Biochemist: The target is a bacterial DUF736 domain-containing protein, possibly a single domain of it: MPVIGTFSAVNNGYAGIFHTLSTNAPIRFLANDRKETESAPDFRIVHGNTEIGAAWRKTRKGSEQTYLRVRIDDPSWPQPIWAILLEATEDDVVRLIWRRDKPEGA

The starting design is a 77-residue minibinder: NEEEEEERAAEIIMEDAAALLQFMNENPPTAEEREDYERVFRNMVKAIKKNPGAKGRAKALKILEAQMKKFREKHAQ

In silico complex, binder last:
């Protein structure tokens, strides 16, 4: 599965570069302090002042390890991108991994 | 092969660093945004230092440091 971004953990989320063949954009994951429902995202994803997506923390089955399920969308795209953000390992790099998964609820 | 992948990875890091600095120059960050992006930049430098197959590592690091220095001077007022 292709890596489409590299990130660093920061105080209230993550920051890094979304990088595909055609796109190279700095983005930030910002902790969402206003969760009104349990289905609300745990992070908002922004490029500059523009919100482009959201992320939900998930627990890996049979583990206390977590990851983020990520949705990023742009009005010029035919559909959103779904991905996962895996927590950093030994190299302190947090990787965004593209998946051809179905959206949740499909 | 592995050597080509390591060279490409280093090139991607250099491209991303340039894009980040250009973005911050065009979109002046808040203090918190700057701190976050400086941490990203430091991790890019660390990744290049750990890449054993990257030719011109010393030159790449020099370029990155110069770019960050220029950014800091421009935004220090």

Where do they meet?

Structural biologist: Two binder helices lie against the target's strands. Helix 1 places Asp16, Leu20 and Phe23 near target Ile17, His19, Asn24 and Pro26. Helix 2 places Glu33, Asp36, Tyr37 and Val40 near target Val10, Ala15, Gly16 and Arg28. All structures and binding effects here are computed, and only experiments could confirm them.

Biochemist: What does p.Ile12Phe do in the binder's first helix?

Structural biologist: Predicted affinity is essentially unchanged, so the starting design remains the reference, our running best. Isoleucine only grazes target His19. The larger aromatic ring rests against it, but that closer contact brings no evident benefit.

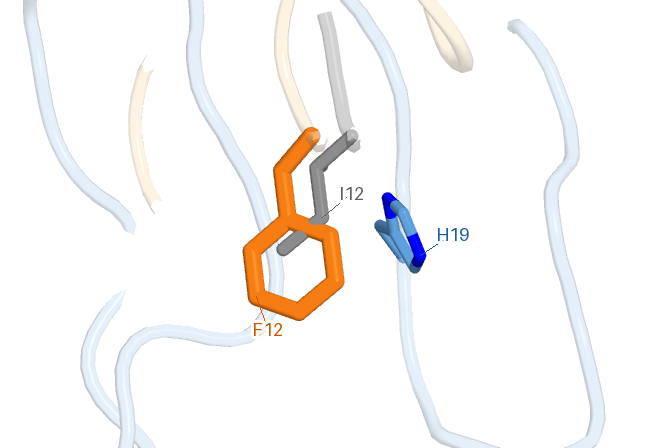
The p.Ile12Phe edit beside target His19, with the old side chain gray, the new one orange and target residues blue. Each close-up shows one of several predicted models, with close polar atoms joined by dashes; a bond that most other predictions lack is treated as absent in the text.

Biochemist: And p.Asp16His + p.Arg39Lys, one in each helix?

Structural biologist: The pair is predicted to improve binding and becomes the reference. Asp16 touches target Ile17 and His19 and hydrogen-bonds to His19 and Asn24. Histidine trades those bonds for one to Thr6 and extends its reach across Val3 to Thr6. Lys39 keeps arginine's bond to the target's Ala9 backbone but leaves Val10. The histidine's broader footprint is a plausible cause, though neither edit is isolated.

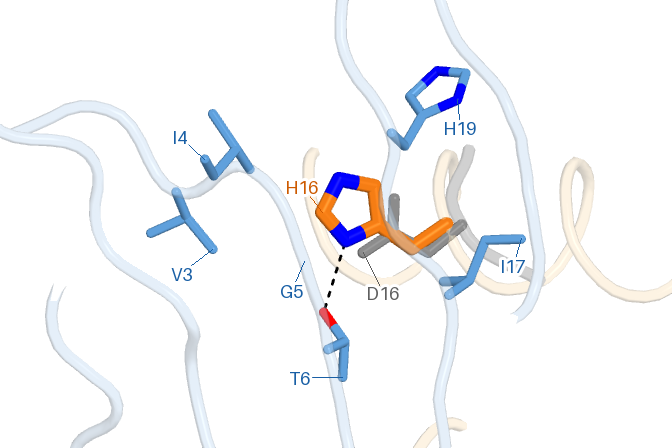
The p.Asp16His edit with target Val3 to Thr6, Ile17 and His19, the old binder superposed on the new pose.

Biochemist: What about p.Ala76Pro, near the C-terminus?

Structural biologist: It outperforms the reference in silico and is carried forward. Neither residue in this loop holds a lasting contact with the target. Binder Asp36 newly touches target Ala15, but the contacts offer no clear explanation.

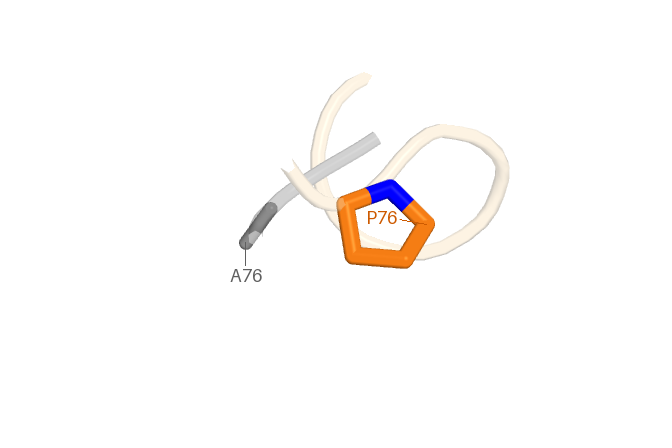
The p.Ala76Pro edit, with no target residue close enough to draw.

Biochemist: How does reversing a charge with p.Glu15Lys fare?

Structural biologist: The calculation is indifferent, and the reference stands. Glutamate both leans on target His19 and hydrogen-bonds to it, while lysine only leans on it. That bond seems dispensable.

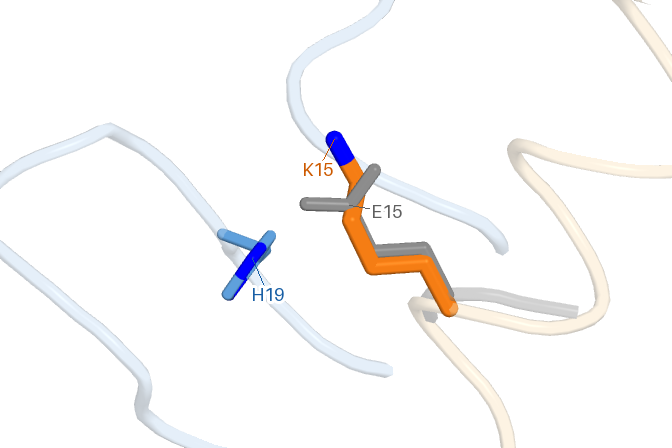
The p.Glu15Lys edit beside target His19.

Biochemist: And p.Glu15Pro at the same position?

Structural biologist: That is a predicted loss, so Glu15 stays. Proline hardly reaches target His19, and binder Ala19, Leu20 and Phe23 lose contacts with target Asn24, Ile17 and Ala25, respectively. Since lysine is tolerated without the hydrogen bond, the likelier problems are poorer packing and proline's disturbance of the helix.

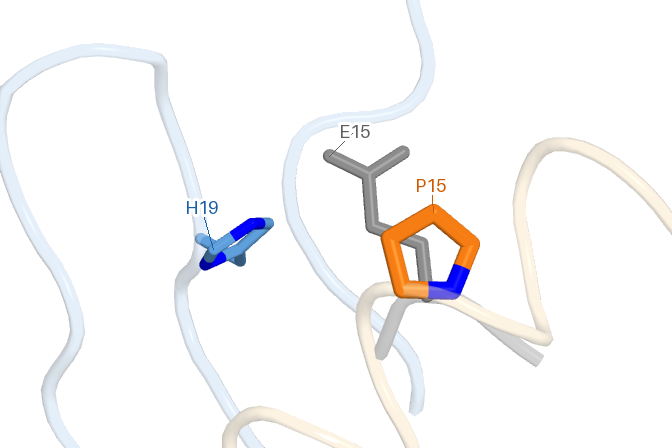
The p.Glu15Pro edit beside target His19.

Biochemist: What comes of p.Ala19Asn + p.Val40Leu?

Structural biologist: Predicted affinity decreases sharply, and both edits are dropped. Binder Ala19 rests on target His19 and bonds to Asn24 through its backbone; asparagine still bonds to Asn24 but leaves His19. Val40 sits over target Ala15 and Gly16, whereas leucine exchanges Ala15 for Phe7 and Ser8. Larger side chains may pry the helices away from the strands, but either edit could be responsible.

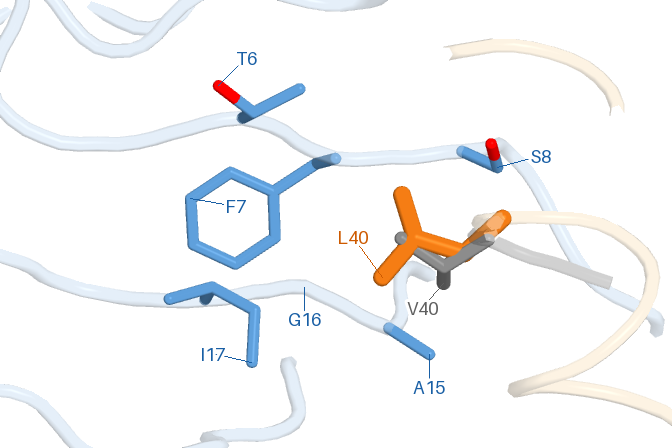
The p.Val40Leu edit with target Thr6 to Ser8 and Ala15 to Ile17.

Biochemist: How about p.Glu33Arg + p.Asp36Ser in helix 2?

Structural biologist: They are strongly disfavored by the calculation and are not kept. In the reference, Glu33 brushes target Arg28 and Gly48, while Asp36 lies against Val10 and Ala15. The mutant cannot be placed reliably on the target. Removing two acids and adding a positive charge near Arg28 could cause repulsion, though the edits' shares are unknown.

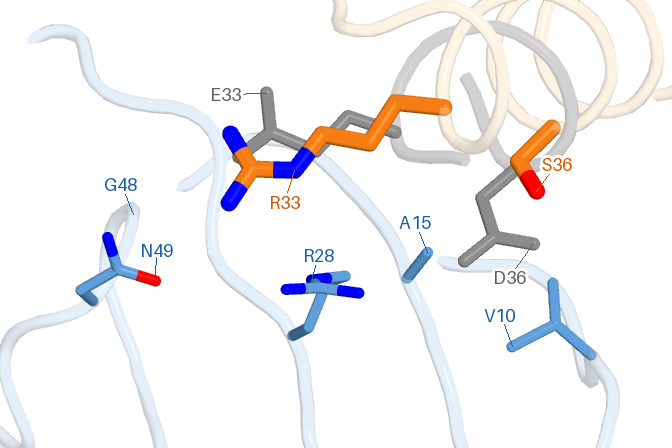
The p.Glu33Arg + p.Asp36Ser mutant superposed on the earlier pose, with target Val10, Ala15, Arg28, Gly48 and Asn49.

Biochemist: What happens with p.His16Val?

Structural biologist: It is predicted to impair binding severely, so histidine stays. His16 spans target Val3, Gly5, Thr6, Ile17 and His19, hydrogen-bonding to Thr6. Valine makes no stable contact, and the binder adopts another pose. A short, nonpolar side chain apparently cannot replace this anchor.

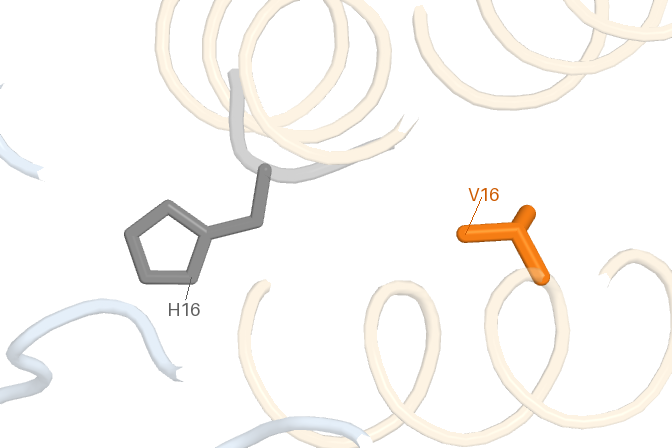
The p.His16Val edit, with the old binder superposed on the new pose and no target residue close enough to draw.

Biochemist: And p.Phe23Ser, farther along helix 1?

Structural biologist: This is a predicted gain, and the mutant becomes the reference. Phenylalanine lies against target Ala25, Pro26 and His47. Serine retains Pro26 and adds a hydrogen bond to Asn24, while binder Glu33 and Tyr37 settle against target Arg28. A small polar residue may let both helices seat better.

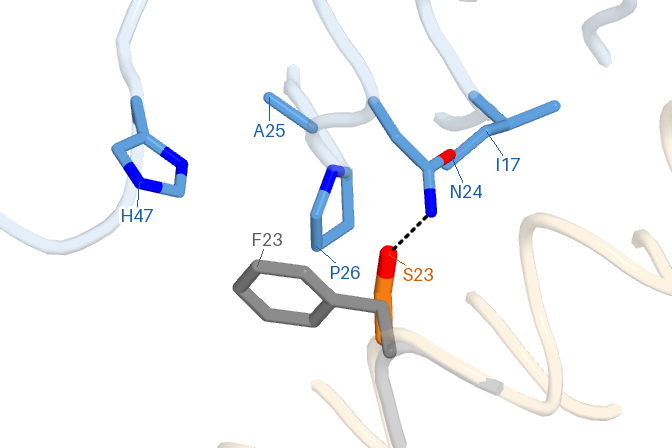
The p.Phe23Ser edit with target Ile17, Asn24, Ala25, Pro26 and His47.

Biochemist: What does p.Tyr37Lys do in helix 2?

Structural biologist: It underperforms badly in silico and is discarded. Tyrosine covers target Ala15, Pro26 and Arg28; with lysine, no trustworthy pose emerges. The broad ring probably suits that patch, whereas lysine offers a thin chain and a charge that Arg28 would repel.

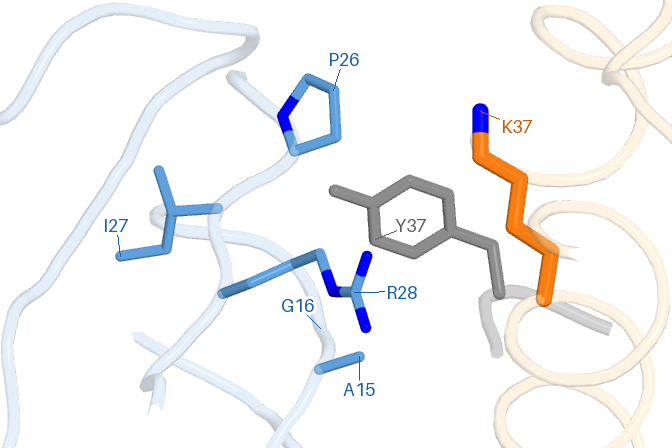
The p.Tyr37Lys edit with target Ala15, Gly16 and Pro26 to Arg28.

Biochemist: What about p.Glu2Pro, at the start of helix 1?

Structural biologist: It is neutral in silico, so the reference holds. Neither residue engages the target, although binder Val40 picks up target Phe7 and Ser8. Proline is generally easier to accommodate in a helix's first turn than in its middle.

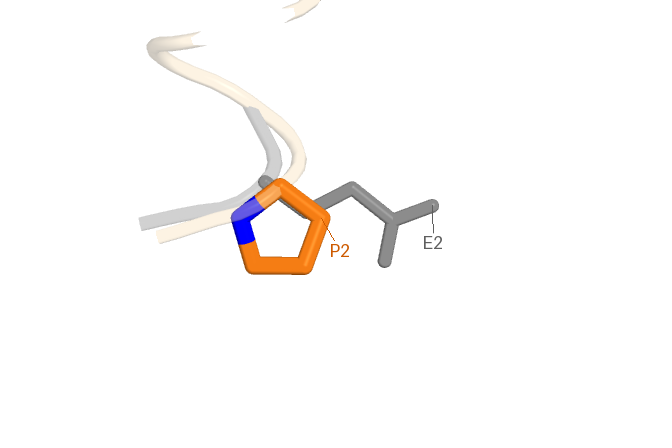
The p.Glu2Pro edit, with no target residue close enough to draw.

Biochemist: How does p.His16Tyr compare?

Structural biologist: It is disfavored by the calculation, and His16 remains. Tyrosine covers much the same surface, but replaces the hydrogen bond to target Thr6 with bonds to the Val3 backbone and His19. Binder Ser23, Tyr37 and Met44 lose touch with target Pro26, Arg28 and Thr6, respectively. The longer side chain may shift the binder at the expense of other contacts.

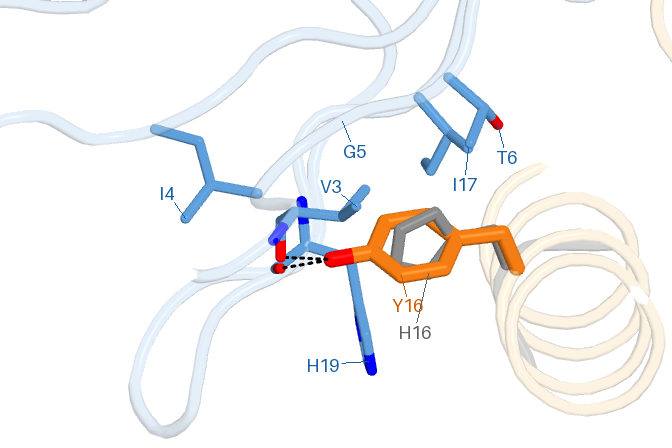
The p.His16Tyr edit with target Val3 to Thr6, Ile17 and His19.

Biochemist: And p.Ile13Thr, a turn earlier?

Structural biologist: Predicted binding is about the same, and the edit is not adopted. Isoleucine just skims target Arg95, while threonine's hydroxyl hydrogen-bonds to it. Binder His16 meanwhile loses target Val3, which may offset the new bond.

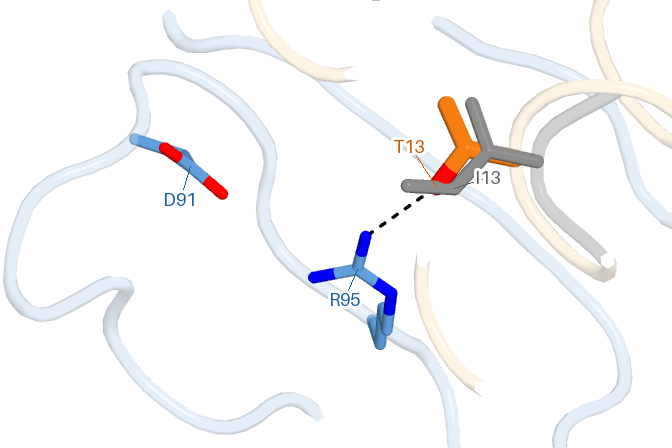
The p.Ile13Thr edit with target Asp91 and Arg95.

Biochemist: What is the effect of p.Asn43Val in helix 2?

Structural biologist: The calculation shows no real preference, leaving Asn43 in place. Asparagine hydrogen-bonds to target Ser8; valine instead nestles against Ser8, Asp92 and Val93. Binder Asp36 gains a salt bridge to target Arg28 as Lys46 loses one to target Asp92, so the changes may cancel.

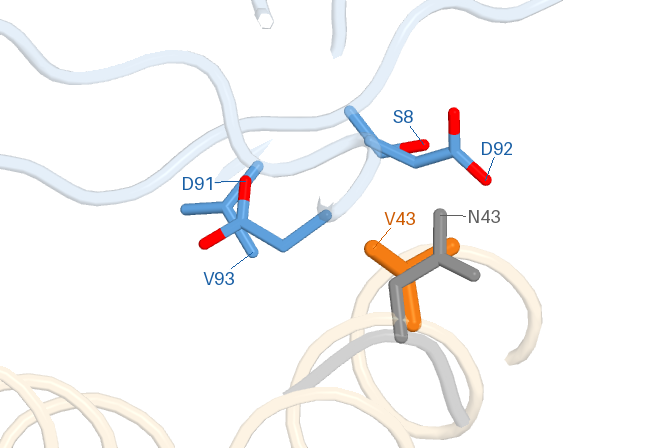
The p.Asn43Val edit with target Ser8 and Asp91 to Val93.

Biochemist: How does p.Leu21Val fare?

Structural biologist: Predicted affinity holds level, and so does the reference. Neither side chain at this helix 1 position makes a persistent target contact, which fits the lack of effect.

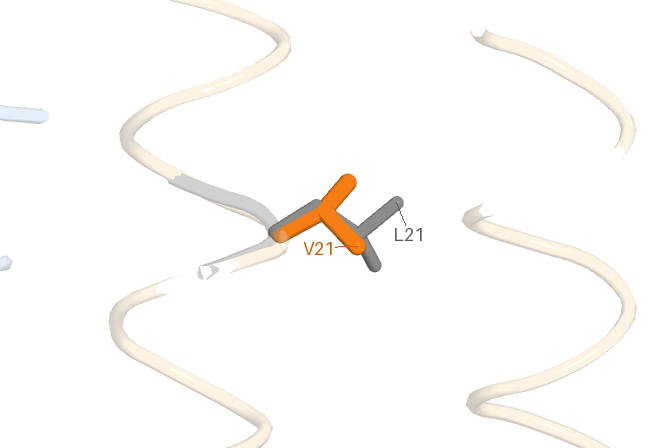
The p.Leu21Val edit, with no target residue close enough to draw.

Biochemist: And p.Lys46Arg, in helix 2?

Structural biologist: It ties with the reference in silico and is not kept. Lysine forms a salt bridge with target Asp92, which arginine scarcely touches despite having the same charge. That bridge seems to contribute little.

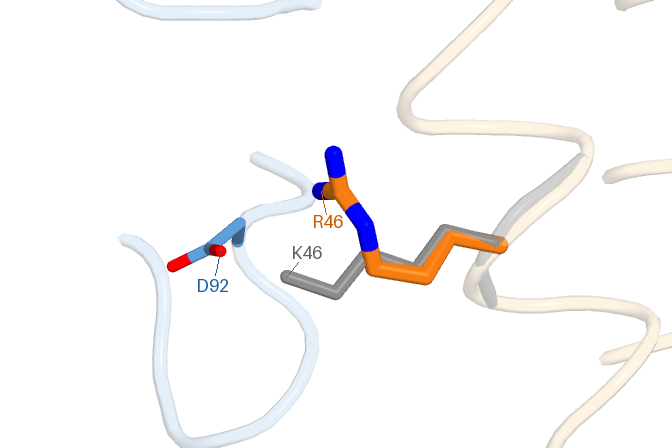
The p.Lys46Arg edit beside target Asp92.

Biochemist: Which design is best overall?

Structural biologist: The one carrying p.Asp16His + p.Phe23Ser + p.Arg39Lys + p.Ala76Pro. It far outperforms the start in silico, with a confidently modelled interface: NEEEEEERAAEIIMEHAAALLQSMNENPPTAEEREDYEKVFRNMVKAIKKNPGAKGRAKALKILEAQMKKFREKHPQ

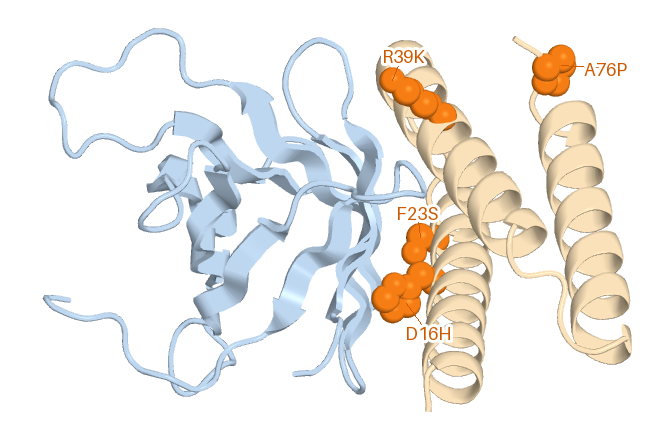
The final complex, with the target pale blue, the binder pale orange and side chains that differ from the start as orange spheres.

Biochemist: So what does this target want from a binder?

Structural biologist: The predictions favor two ring-bearing anchors: histidine at binder position 16, spanning target Val3 to His19 and bonding to Thr6, and tyrosine at 37, covering target Ala15, Pro26 and Arg28. At 23, they prefer a small hydrogen-bonding serine beside target Asn24 to bulky phenylalanine. On evidence from paired edits only, they also favor compact residues at 19 and 40 and acids at 33 and 36, near target Arg28. Lys39 accompanies a predicted gain without being isolated, and Pro76 is favored for unclear reasons.

Binder positions 12, 13, 43 and 46 tolerate the substitutions tried, so an added contact need not mean a predicted gain. The calculations argue against valine or tyrosine at 16, proline at 15 within the helix, and new positive charges near target Arg28.